Scientist: The target is a tail assembly chaperone: MSNKPWLKKKDERVINVMGAEITLKKISFGDSRNAIQQAFQVDPFTKKSTVDATLLGVLRALYQIKDWNLTDEEGNKLPITLDTFDNLLDEDFVSQIIKEVQEISDEVKAEEKK

The starting binder is: NNEEEMEELFIELMDTLGDLFQKYMAKNPGETIFEVDLGDVDLEELSEDEILIVAMEKLIELLEEKLKQ

All structures here are computed, and so is every verdict on whether an edit strengthens, weakens or preserves binding.

Does F10L, in the binder's first helix, make it a weaker binder?

Colleague: Yes, it is predicted to be weaker. F10 lies against target F29, S32, R33 and I36, whereas leucine keeps only F29 and I36. Binder Q22 also loses its hydrogen bond to the backbone of target I98. The smaller side chain probably leaves this patch underfilled, so the starting design remains our template.

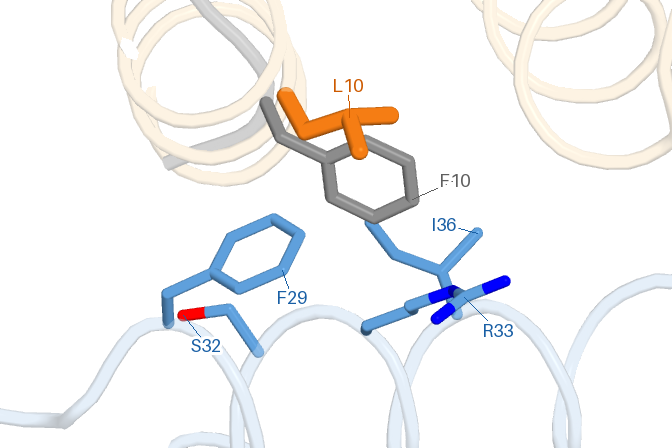
F10L beside target F29, S32, R33 and I36, with the old side chain in gray, the new one in orange and target residues in blue. The close-ups each come from a single predicted structure, whose polar contacts are dashed; the text counts only contacts that most of the models share.

Scientist: With F10W instead, does binding go down?

Colleague: No, it stays level in the prediction. Tryptophan covers the same target residues as phenylalanine and adds hydrogen bonds to S32, while binder L17 slips off target L56. The site seems to suit a large aromatic ring, but the new bonds bring no net gain. We keep F10.

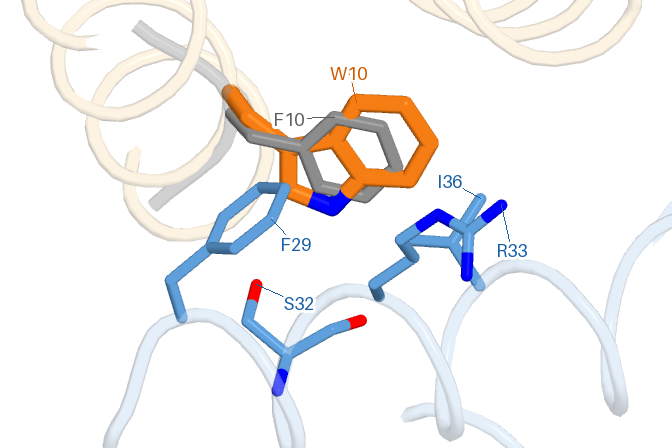
F10W with target F29, S32, R33 and I36.

Scientist: Is L17G, further along that helix, a gain-of-affinity substitution?

Colleague: No, it reduces predicted affinity. L17 rests against target F40 and L56, and glycine makes no lasting contact. Removing the side chain probably opens a gap between hydrophobic surfaces, and glycine also tends to destabilize helices. L17 stays.

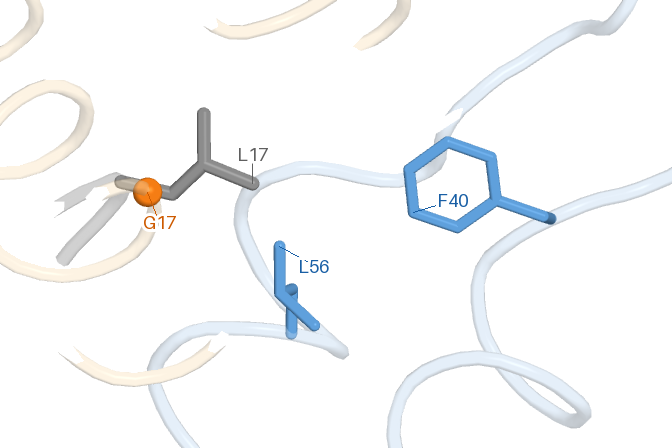
L17G with target F40 and L56.

Scientist: Estimate whether M56L, in the binder's second helix, improves, impairs or maintains binding.

Colleague: It likely impairs it. Both side chains touch target I36 and F40, so the contacts at this position don't explain the drop. However, binder F10 and M14 lose target S32, and binder L17 loses target F40. Branched leucine may fit among its neighbors less easily than flexible methionine, which we keep.

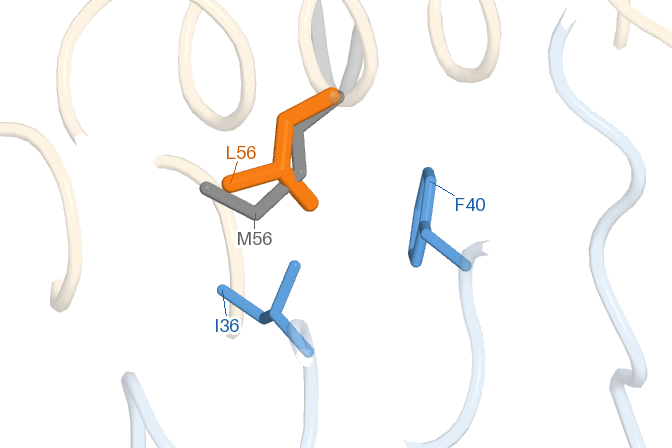
M56L with target I36 and F40.

Scientist: Is the I33L mutant, on the binder's strand, a stronger binder?

Colleague: No, it should bind about as well. Leucine leans on target D52 just as isoleucine does, and nothing else shifts. The exact branching seems unimportant here, and the template is unchanged.

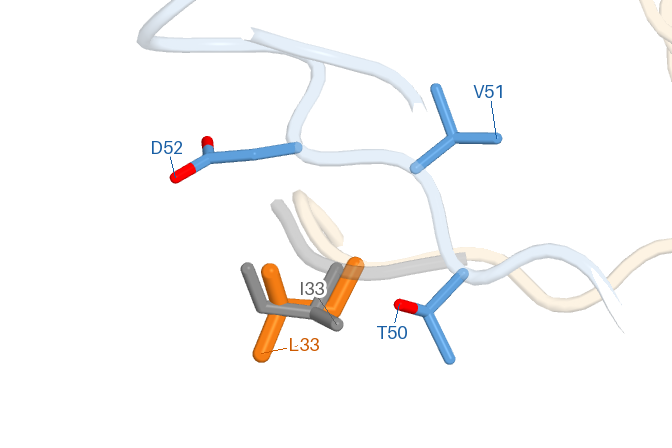
I33L with target T50, V51 and D52.

Scientist: I need a binder at least as good as the template. Does I11M, in the first helix, clear that bar?

Colleague: Yes, it is predicted to match it. I11 only grazes target I27, S28, F29 and S32, while the longer methionine settles against them. Meanwhile binder M14 loses target S32, and binder L17 loses target F40 and L56. Gains and losses may cancel, and I11 stays.

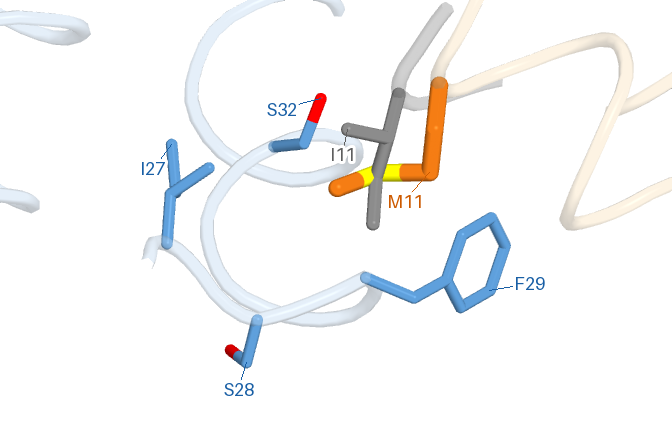
I11M with target I27, S28, F29 and S32.

Scientist: Does Q22M, later in the same helix, weaken the binder?

Colleague: No, computed binding is about the same. Glutamine touches target Q102 and hydrogen-bonds to the backbone of I98. Methionine gives up that bond but lies along target K99 and Q102, which suggests the bond is replaceable. The edit isn't carried forward.

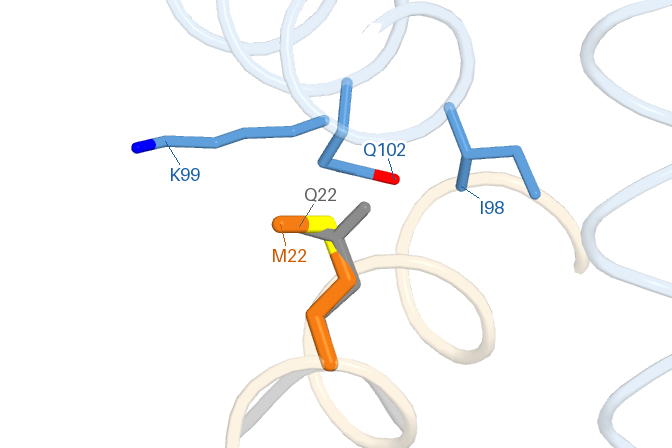
Q22M with target I98, K99 and Q102.

Scientist: And after D37G, on the strand, does binding drop?

Colleague: No, it is expected to hold steady. Aspartate and glycine alike only brush target K47 and K48. Despite the nearby positive charges, D37 forms no steady salt bridge, so there is probably little to lose. The template keeps it.

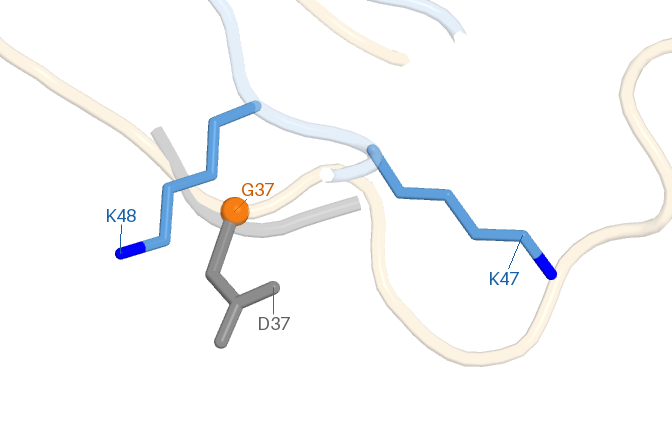
D37G with target K47 and K48.

Scientist: Does I51V, in the second helix, raise affinity?

Colleague: No, predicted affinity is essentially unchanged. Valine is one carbon shorter but still reaches target V42, so a smaller hydrophobic side chain appears sufficient. We stay with I51.

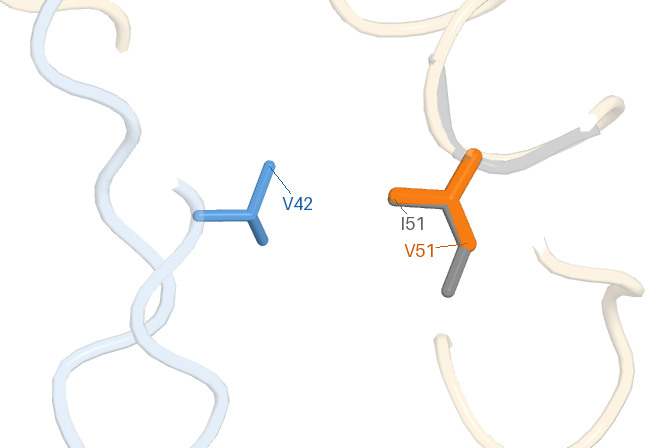
I51V with target V42.

Scientist: What is your estimate for G18Q, in the first helix: improved, impaired or maintained binding?

Colleague: Likely improved. Glycine hardly meets target Q102, whereas glutamine lies against both R60 and Q102. A long polar side chain plausibly fills empty space between these polar residues, and it may also steady the helix. The gain comes even though binder Q22 loses its bond to the backbone of target I98. This mutant becomes the template.

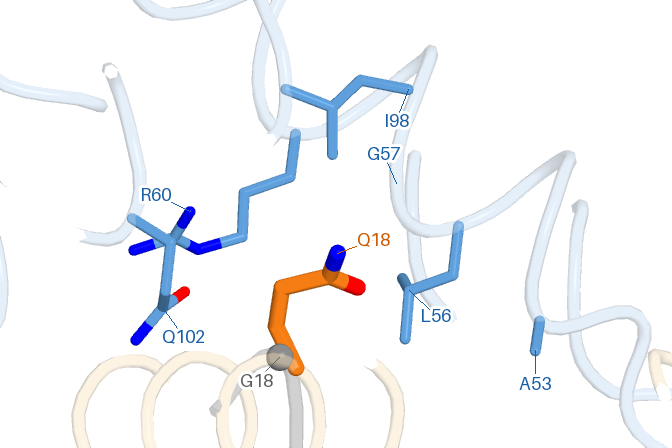
G18Q with target A53, L56, G57, R60, I98 and Q102.

Scientist: On that template, does G39L, in the loop after the strand, give a stronger binder?

Colleague: No, it binds about as well in the model. Glycine has only slight contact with target K47, while leucine rests on it and the binder backbone gains a hydrogen bond to it. Elsewhere, binder M14 loses target L56, which may offset that. G39 stays.

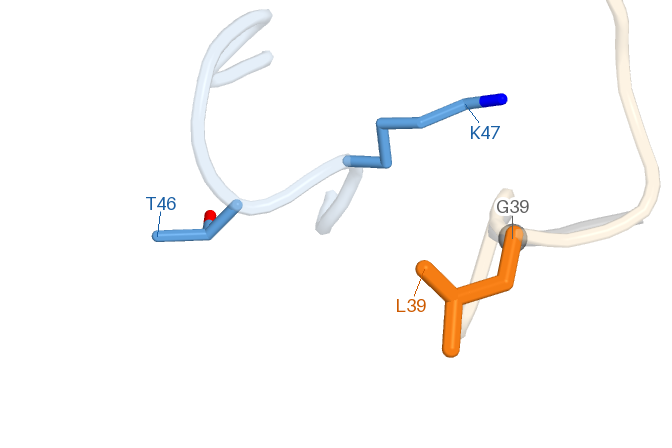
G39L with target T46 and K47.

Scientist: Is D15N, in the first helix, at least as good as the template?

Colleague: Yes, the prediction puts them level. In this template D15 forms salt bridges with target R60 and K109. Neutral asparagine loses them, but hydrogen-bonds to R60 and retains the backbone bond to target Q102. A neutral polar group seems to serve as well as the charge, so we leave D15 in place.

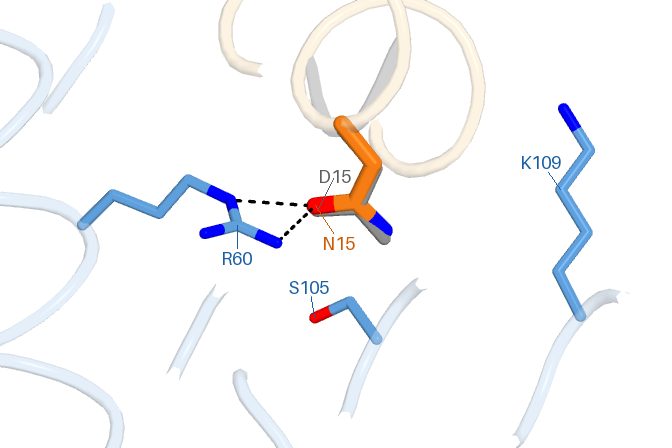
D15N with target R60, S105 and K109.

Scientist: Does Q18T make the binder weaker?

Colleague: Yes, weaker by prediction. Threonine still touches target R60 but no longer reaches Q102. Since glycine also does worse than glutamine, length probably matters here, and threonine's branch next to the backbone suits a helix poorly. We keep Q18.

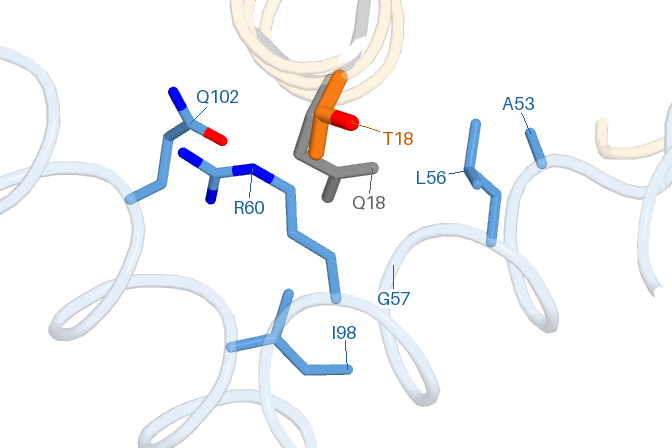
Q18T with target A53, L56, G57, R60, I98 and Q102.

Scientist: Back on the strand, does binding fall with I33E?

Colleague: No, modelled binding stays level. Isoleucine's contact with target D52 gives way to a negative charge near that aspartate, which would ordinarily repel. With leucine also tolerated, this side chain probably contributes little, and glutamate may be able to turn toward water. I33 remains.

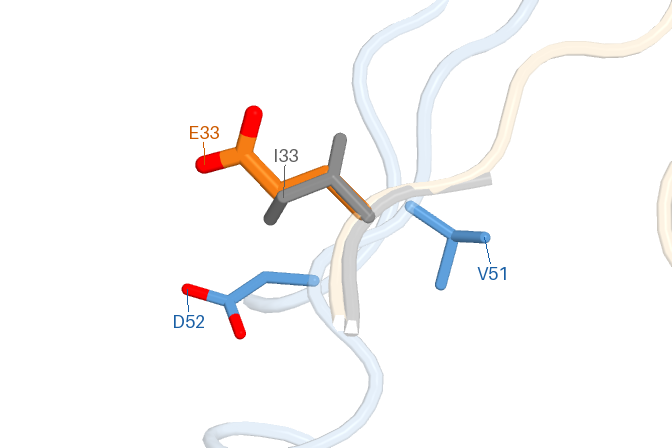
I33E with target V51 and D52.

Scientist: Is L52Y, in the second helix, a gain-of-affinity edit?

Colleague: Yes, predicted affinity improves. Leucine touches only target I36, while tyrosine spreads over I36, Q37 and F40. Its broad ring likely covers more of this largely hydrophobic surface. Binder M6 and I11 also gain contact with target F29, although binder M14 and L17 lose target I27 and L56, respectively. The template is now G18Q/L52Y.

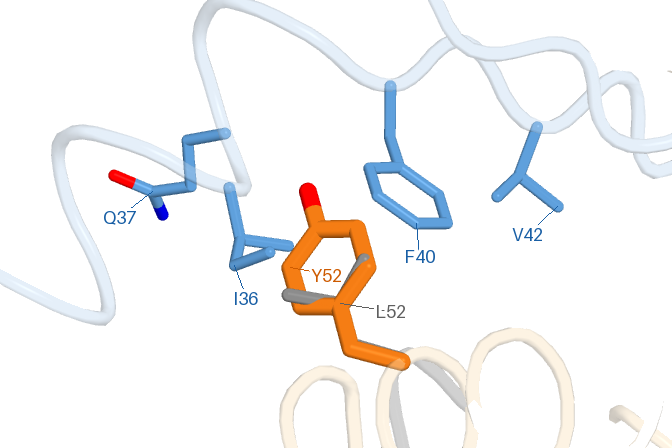
L52Y with target I36, Q37, F40 and V42.

Scientist: Would you expect V41T, in the loop before that helix, to improve, impair or maintain binding?

Colleague: It likely maintains it. This position hydrogen-bonds to target K47 through its backbone, which threonine does equally well. That probably explains why a polar side chain of similar shape makes no difference. V41 stays.

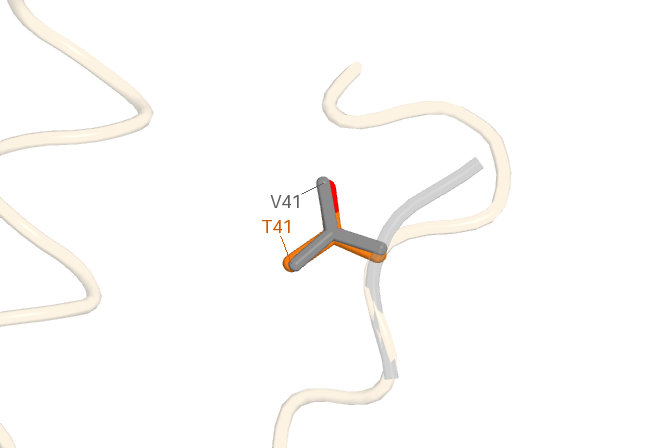
Close-up of V41T, with no target residue near enough to be drawn.

Scientist: Does the L43M mutant, in the same loop, bind more strongly?

Colleague: No, it is predicted to bind about as well. Methionine keeps leucine's contact with target K47 and extends to P44. That extra touch on a target loop apparently adds little, so we keep L43.

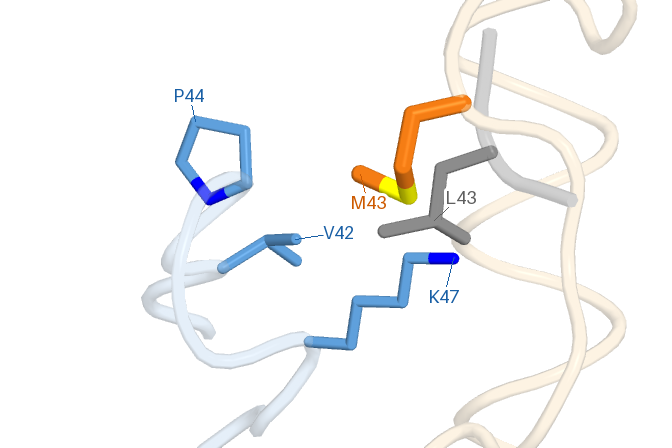
L43M with target V42, P44 and K47.

Scientist: Does T32N, just before the strand, at least equal the template?

Colleague: Yes, it should match it. The backbone hydrogen bond with target A53 survives, and asparagine adds a bond to target T54, while binder D15 loses its backbone bond to target Q102. The exchange appears to be even, and T32 stays.

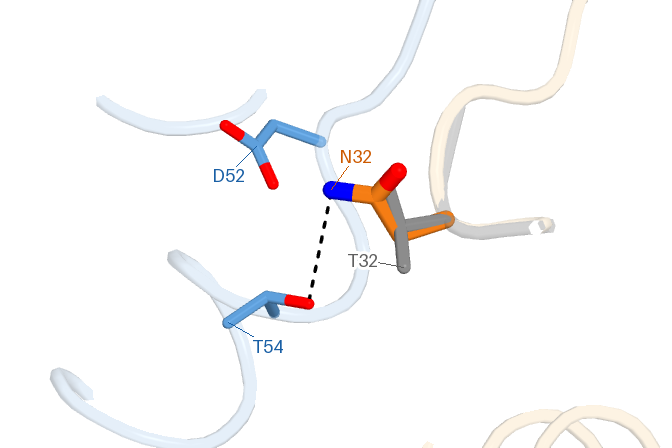
T32N with target D52 and T54.

Scientist: Which design comes out best overall?

Colleague: G18Q/L52Y, which is predicted to bind better than the starting design, with a confidently modelled interface. Its sequence is: NNEEEMEELFIELMDTLQDLFQKYMAKNPGETIFEVDLGDVDLEELSEDEIYIVAMEKLIELLEEKLKQ

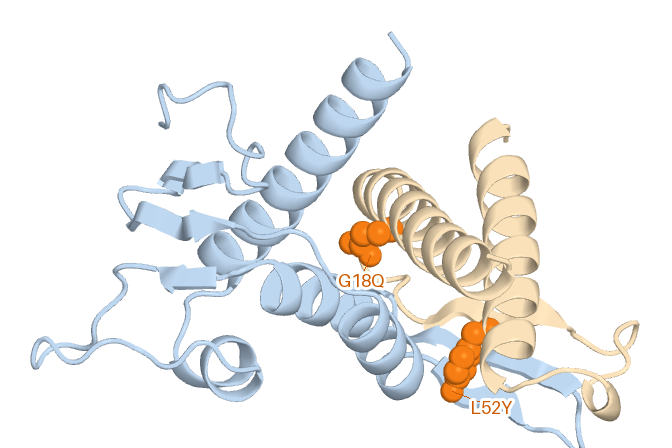
The final complex, with the target in pale blue, the binder in pale orange and the side chains that differ from the start as orange spheres.

Scientist: So what does this target want from a binder?

Colleague: The predictions favor a well-filled hydrophobic interface. On the binder, that means a large aromatic at position 10 against target F29, S32, R33 and I36, and leucine at 17 against target F40. They also favor methionine at 56 and tyrosine at 52, both over target I36 and F40. At the polar patch formed by target R60 and Q102, they prefer a long side chain such as glutamine at binder position 18.

Binder T32, F34, V36 and L38 pair backbone to backbone with target A53, V51, S49 and K47, extending a sheet. The side chains tested in and around that stretch, at 32, 33, 37, 39, 41 and 43, tolerate the edits tried. Binder M14 and F21 also make broad hydrophobic contact, though neither is tested.

The predictions argue against shrinking binder positions 10, 17 or 18, and against leucine at 56. They also give no reason to add contacts merely for their own sake, since new hydrogen bonds at 10, 32 and 39 leave computed binding level. The gains come from larger side chains at 18 and 52 that reach target surface the original residues leave uncovered.